User: Which surface of this bacterial N-acetyltransferase domain protein does the minibinder cover?
Target: MARDRLPVRSLREEDLAAVVRIDRKLTGFDRSAYYAAKFREVLVESGIRVSLVAEEDGIVNGFIMARVDFGEFGQVETSAVIDTIGVHPAFGGSGIGHALLSQLLLNLSTLQVETVLVQLSQENFTLQRFLHARGFVQSQRLVLAREIR
Starting binder: DDKEKAKKILKKFIKKVKEVKKTIKPSKELVKAIVKLAKKLHIKISFFVDEDGRIEFKIFQQLSKDGEELEGNIFIDLDDDDGEIEIEFDED

The predicted pose of the binder on its target:
């Protein structure tokens, strides 16, 4: 019922062009090579596909790409990582982001994934607010970096 | 040839899924068992819970390095002990 607001379906290889177009509207850059590699990671290299798009009348207006890491069977906790989320700017505030995330969380819960992680820029306040409103909190993990010269 | 070998692997997977369904009630435990079986047989899965709460496994067996795949579907309703198994070939 709540998930019926916008049609959400599994990501397909054919969605690459739409995802790149949405990303260009969001960032202003052509990141085709990045998304081509990301599609390979989530569709070909992953043993389980959980990435999604929002599609209405044949037009993709949003996407969420995620990976599931199944450890050893039986006892190892499973986790997932959201690599990217994007909603076409013309559809901001229309519930597409919520629909994508809600469907992903339902799928992950059914797979018995216990934790989903996302890494984002500290300056991405819009995405931070969106995720926080939907139950994400800062994790107990630190990300430390050192430049290599 | 490679298509016949892939069909045999998919049939083996489906047979084993049917056996697991006889011993495990429709549940998240059954989902986990199916995922584990697919991993053992090197079958890729696409996973989706539809609007009616039915679980759709799309399963893929690679025919060649260039990405040609056979696919099939398994539907599981967690409220019923009912599974639909459908195999489709993608030759285009």

Advisor: The binder's first strand runs alongside the target's Gly47 to Arg49, next to a helix bearing Asn107, Thr110 and Leu111, while its second helix reaches the target's Phe70. All structures and binding effects here are a model's informed guesses, not measurements.

User: Binder Asp50 has no steady contact, and Glu51 grazes the target's Arg3 and Asp4. Does D50S with E51G strengthen binding?

Advisor: No, predicted binding stays about the same. Neither new residue engages the target, so these acids seem dispensable. The starting design remains the baseline.

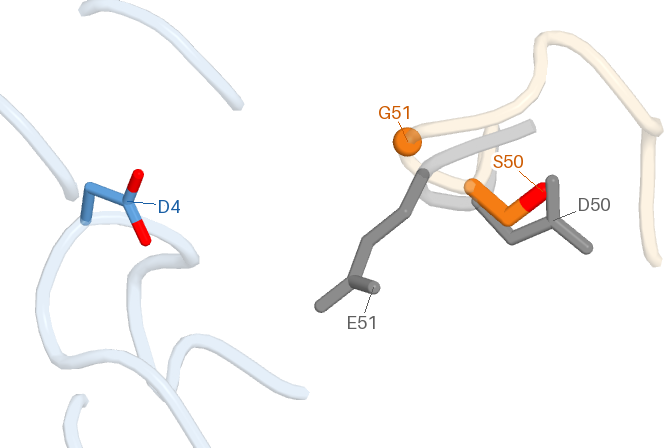
D50S and E51G near target Asp4, with old side chains gray, new ones orange and target residues blue. Each close-up shows one of several predicted models, with close polar atoms joined by dashes; only those that persist from model to model count as bonds in the text.

User: Binder Val35 rests against target Phe70. Should I expect V35S with E51A to boost binding?

Advisor: No, expect a decline. Ser35 still meets Phe70, while Ala51 makes no lasting contact. A hydroxyl may suit that ring poorly, though the substitutions aren't separated.

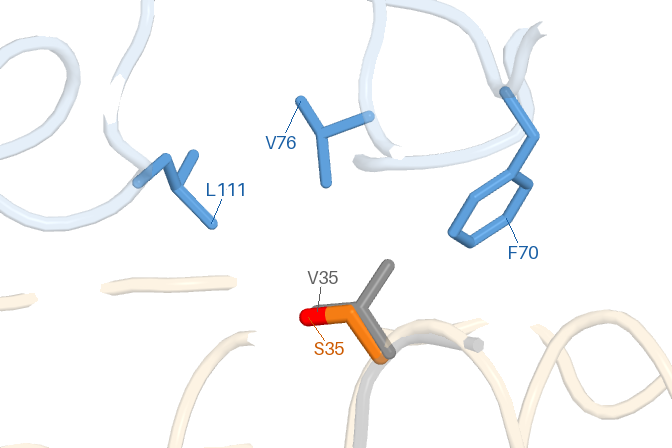
V35S with target Phe70, Val76 and Leu111.

User: Binder Phe60 lies against target Arg49. True or false: F60M with D50S weakens binding.

Advisor: False; predicted binding barely shifts. Met60 only brushes Arg49, and binder Glu69 loses its salt bridge there. Binder Val35 gains contact with target Ile48, perhaps compensating.

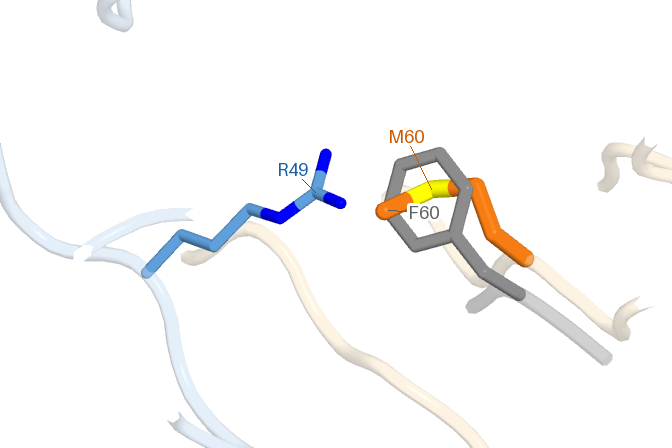
F60M beside target Arg49.

User: Binder Ser46 touches target Arg49, and Phe48 nestles among the target's Val8, Arg9, Leu52 and Gln103. Is the S46Y, F48V mutant worse than the baseline?

Advisor: Yes, predicted to be far worse, and the model cannot place it reliably. Valine may underfill the ring's site, or tyrosine may crowd the strand.

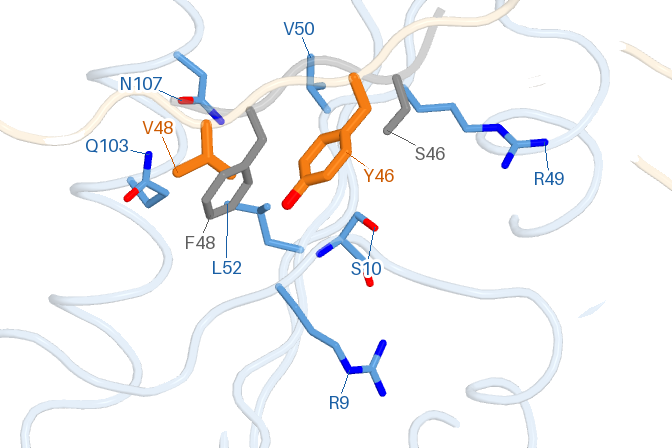
F48V and S46Y with target Arg9, Ser10, Arg49, Leu52 and Gln103.

User: Binder Glu29 skims target Gln112. Ile45 touches target Ile48 and forms backbone hydrogen bonds with Gly47 and Arg49. Does E29D with I45M strengthen binding?

Advisor: Yes, in the prediction, and this becomes the baseline. Asp29 still skims Gln112, Met45 keeps only the Arg49 bond, and binder Glu69 loses its bridge. These contacts don't explain the gain.

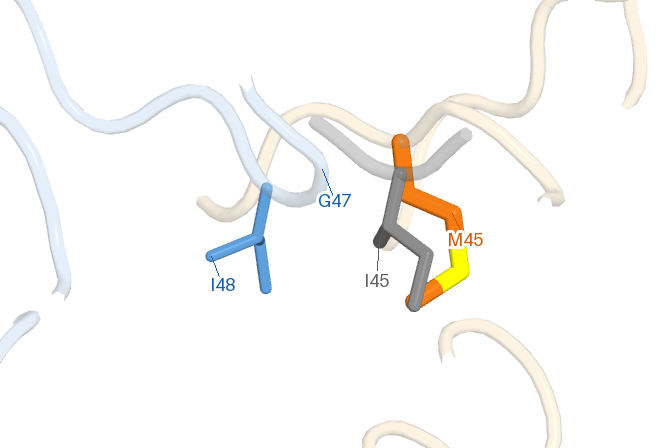
I45M beside target Gly47 and Ile48.

User: Binder Lys32 grazes target Gln112, and Lys44 now just brushes the target's Val44, Ser46 and Gly47. Should I expect a boost from K32L with K44S?

Advisor: Yes, a boost is likely, and both carry forward. Leu32 settles against Gln112, and Ser44 hydrogen-bonds to target Arg49. Binder Glu68 also forms a salt bridge with Arg49, despite nearing target Glu13. Removing a positive charge near that arginine may help.

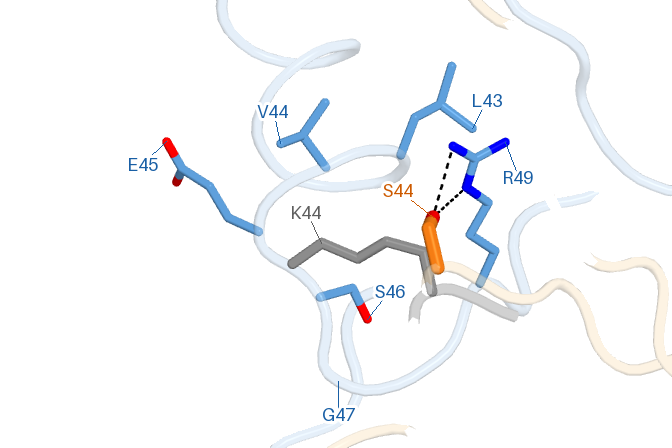
K44S with target Val44, Ser46, Gly47 and Arg49.

User: Binder Lys36 has no steady partner, while Met45's backbone and Phe60's ring meet target Arg49. True or false: K36R, M45L and F60M together weaken binding.

Advisor: True, it is predicted to weaken. Arg36 stays unengaged and Leu45 adds contact with target Ile48, but Met60 hardly reaches Arg49 and binder Glu68's bridge disappears. F60M was tolerated earlier, which casts some suspicion on leucine.

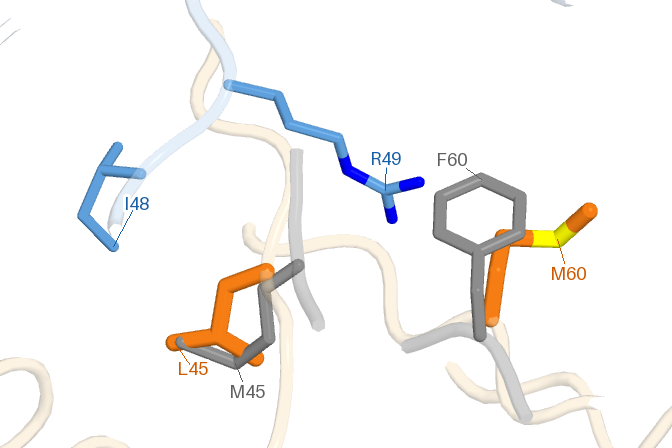
M45L and F60M with target Ile48 and Arg49.

User: Binder Ser44 bonds to target Arg49, and Phe47 lies among the target's Ile48, Asn107, Thr110 and Leu111. Is the S44E, F47Q mutant worse than the baseline?

Advisor: Yes, worse by prediction. Glu44 forms a salt bridge with Arg49 as binder Glu68 loses its own, and Gln47 hydrogen-bonds to Thr110. A polar amide probably replaces the ring poorly beside Ile48 and Leu111.

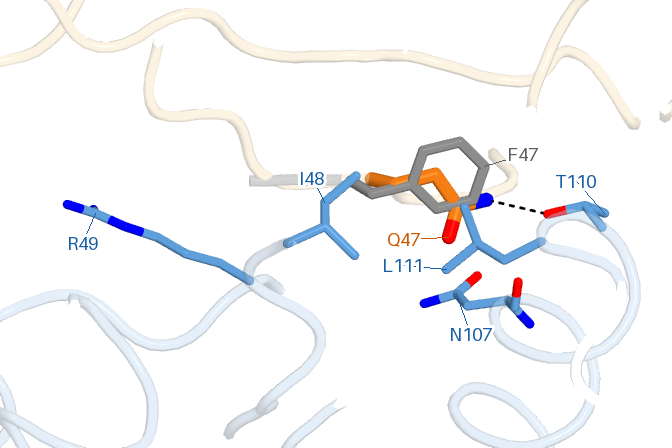
F47Q with target Ile48, Arg49, Asn107, Thr110 and Leu111.

User: Binder Val35 touches target Ile48 and Phe70, while Met45 and Glu68 engage target Arg49. Do V35L, M45K and E68D strengthen binding?

Advisor: No, predicted binding gets much weaker. Leu35 keeps both neighbors and Lys45 adds contacts with target Gly47 and Ile48, but the shorter Asp68 loses the bridge. Crowding, or positive charge near Arg49, could contribute.

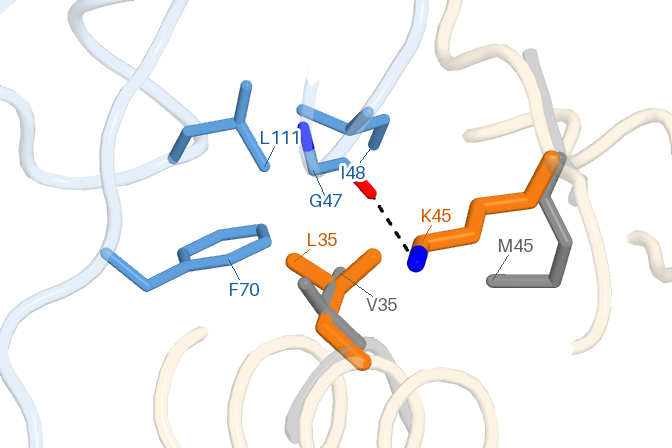
V35L and M45K with target Gly47, Ile48, Phe70 and Leu111.

User: Binder Lys39 hydrogen-bonds to target Phe70's backbone, and Phe60 leans on target Arg49. Should I expect K39L with F60K to boost binding?

Advisor: No, expect no change. Leu39 lies against the target's Gly47, Phe70 and Phe73, while Lys60 disengages. New nonpolar contact may offset the losses.

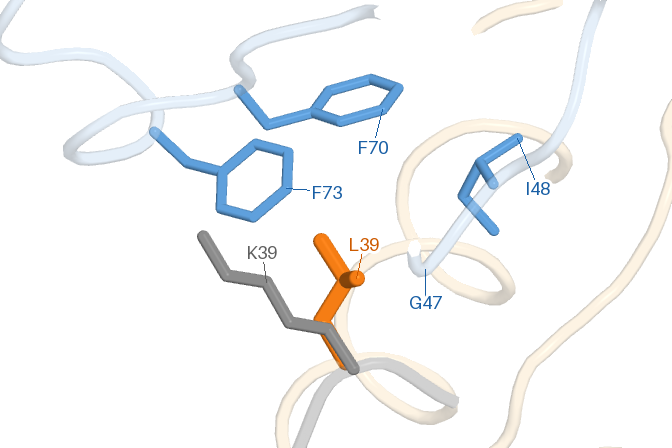
K39L with target Gly47, Ile48, Phe70 and Phe73.

User: Binder Ile14 has no steady target contact, and Met45 pairs with target Arg49's backbone. True or false: I14A with M45I weakens binding.

Advisor: True, the predicted drop is large. Ile45 regains target Gly47 and Ile48, but binder Ile55 and Phe57 lose target Thr110 and Ile48, respectively. Ala14 stays off the interface, though it might loosen the binder's fold.

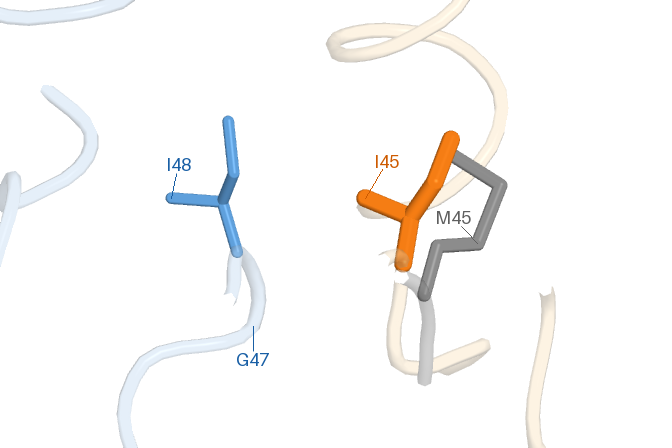
M45I beside target Gly47 and Ile48.

User: Binder Phe57 touches target Ile48. Is the mutant combining F57V with M45I worse than the baseline?

Advisor: Yes, far worse in the model. Ile45 makes the same contacts, Val57 loses Ile48, and binder Glu68's bridge goes. Both M45I mutants fall sharply, suggesting methionine fits better, though each has another suspect.

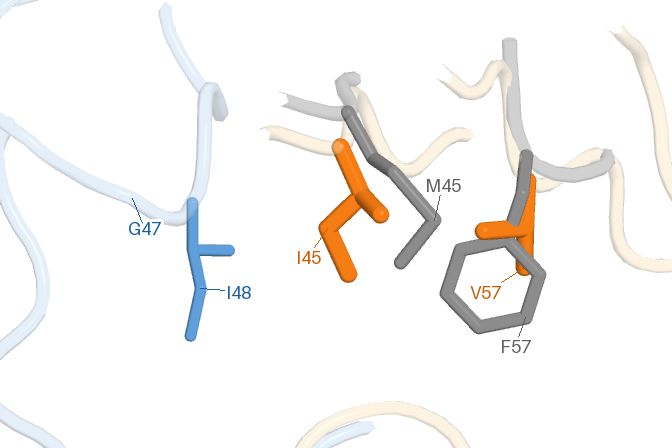
M45I and F57V with target Gly47 and Ile48.

User: Binder Val35 contacts target Ile48 and Phe70, and Glu68 sits between target Arg49 and Glu13. Does V35A with E68P strengthen binding?

Advisor: No, computed binding stays about level. Ala35 keeps only Phe70 and Pro68 disengages, while binder Lys36 picks up Phe70. Glu68's bridge seems expendable, perhaps because repulsion from Glu13 goes with it.

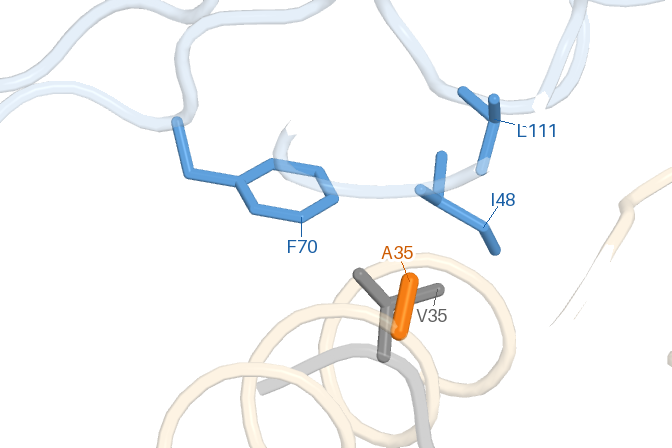
V35A with target Ile48, Phe70 and Leu111.

User: Binder Leu32, Phe57 and Glu68 meet target Gln112, Ile48 and Arg49, respectively. Should I expect a boost from L32F, F57Y and E68Q?

Advisor: No, expect a steep decline. Phe32 shifts to target Phe70, while Tyr57 and Gln68 lose their contacts. Since proline was tolerated at 68, the bulkier residues at 32 and 57 are likelier causes.

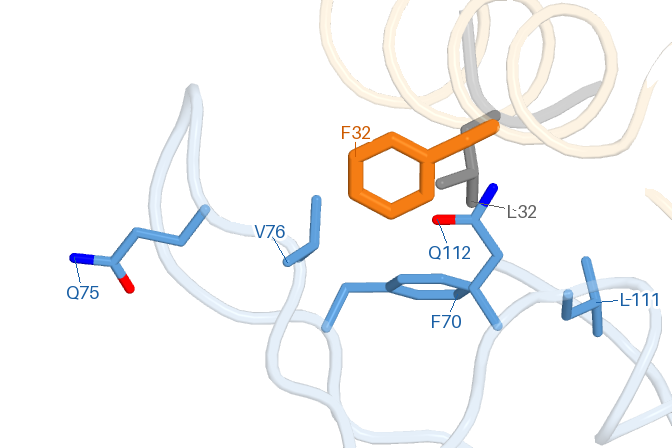
L32F with target Phe70, Gln75, Val76, Leu111 and Gln112.

User: Binder Lys21 and Glu84 have no steady target contacts, and Ser46 touches target Arg49. True or false: K21E, S46D and E84N together weaken binding.

Advisor: False, this is predicted to bind more strongly and becomes the baseline. Asp46 forms a salt bridge with Arg49 and touches target Ser10, while Glu21 and Asn84 stay unengaged. The charge pairing is a plausible cause, though not isolated.

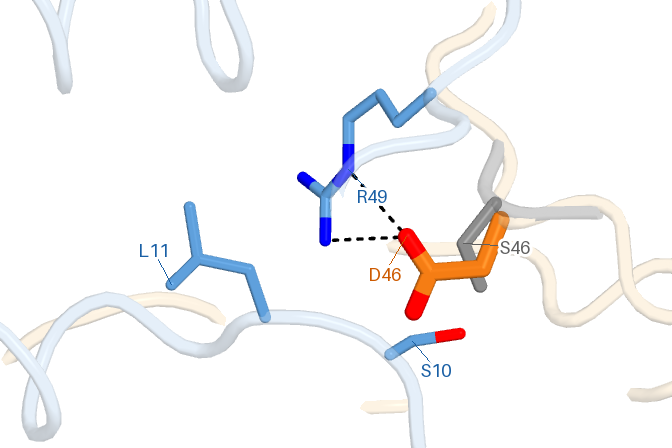
S46D with target Ser10, Leu11 and Arg49.

User: Binder Pro26 has no steady partner, and Lys39 now bonds to target Gly71's backbone. Is the P26D, K39L mutant worse than the baseline?

Advisor: Yes, predicted to be worse. Asp26 stays unengaged, Leu39 touches only target Phe70, and binder Glu68 loses its bridge. K39L was tolerated before, so losing proline's rigidity or the changed surroundings may matter.

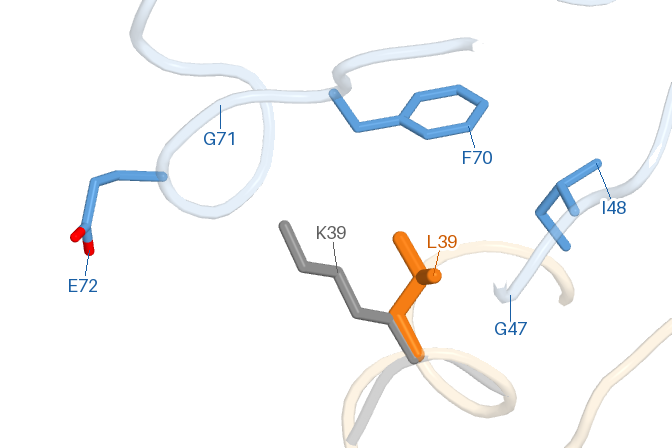
K39L with target Gly47, Ile48, Phe70, Gly71 and Glu72.

User: Which design is best overall?

Advisor: The one carrying K21E, E29D, K32L, K44S, I45M, S46D and E84N, predicted to bind far better than the start: DDKEKAKKILKKFIKKVKEVEKTIKPSKDLVLAIVKLAKKLHISMDFFVDEDGRIEFKIFQQLSKDGEELEGNIFIDLDDDDGNIEIEFDED

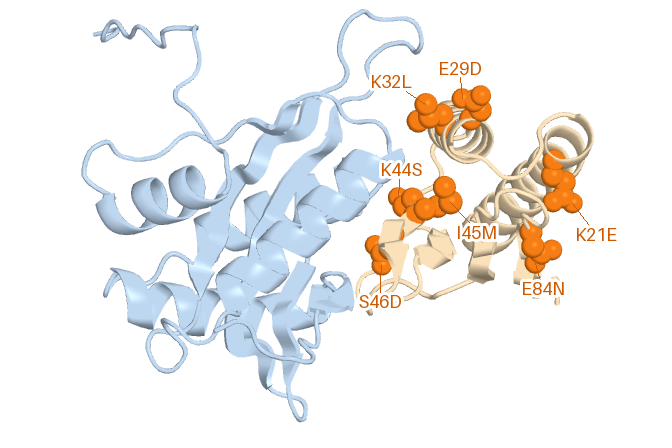
The final complex, target pale blue and binder pale orange, with changed side chains as orange spheres.

User: What does this target want from a binder?

Advisor: The predictions favor a strand that pairs with the target's Gly47 and Arg49 backbone. Along it, binder Phe47 covers the target's Asn107, Thr110 and Leu111, Phe48 sits by Val8 and Leu52, and Val49 meets Leu106. They also favor methionine at binder position 45, aspartate at 46 facing target Arg49, and serine at 44. On the binder's helix, Leu32 suits target Gln112, and a small nonpolar residue at 35 suits Phe70.

Binder positions 50, 51, 60 and 68 look more forgiving. The predictions discourage replacing binder Phe47, Phe48, Phe57 or Ile14, or enlarging residues 32 and 35, though all of that evidence comes from combined substitutions.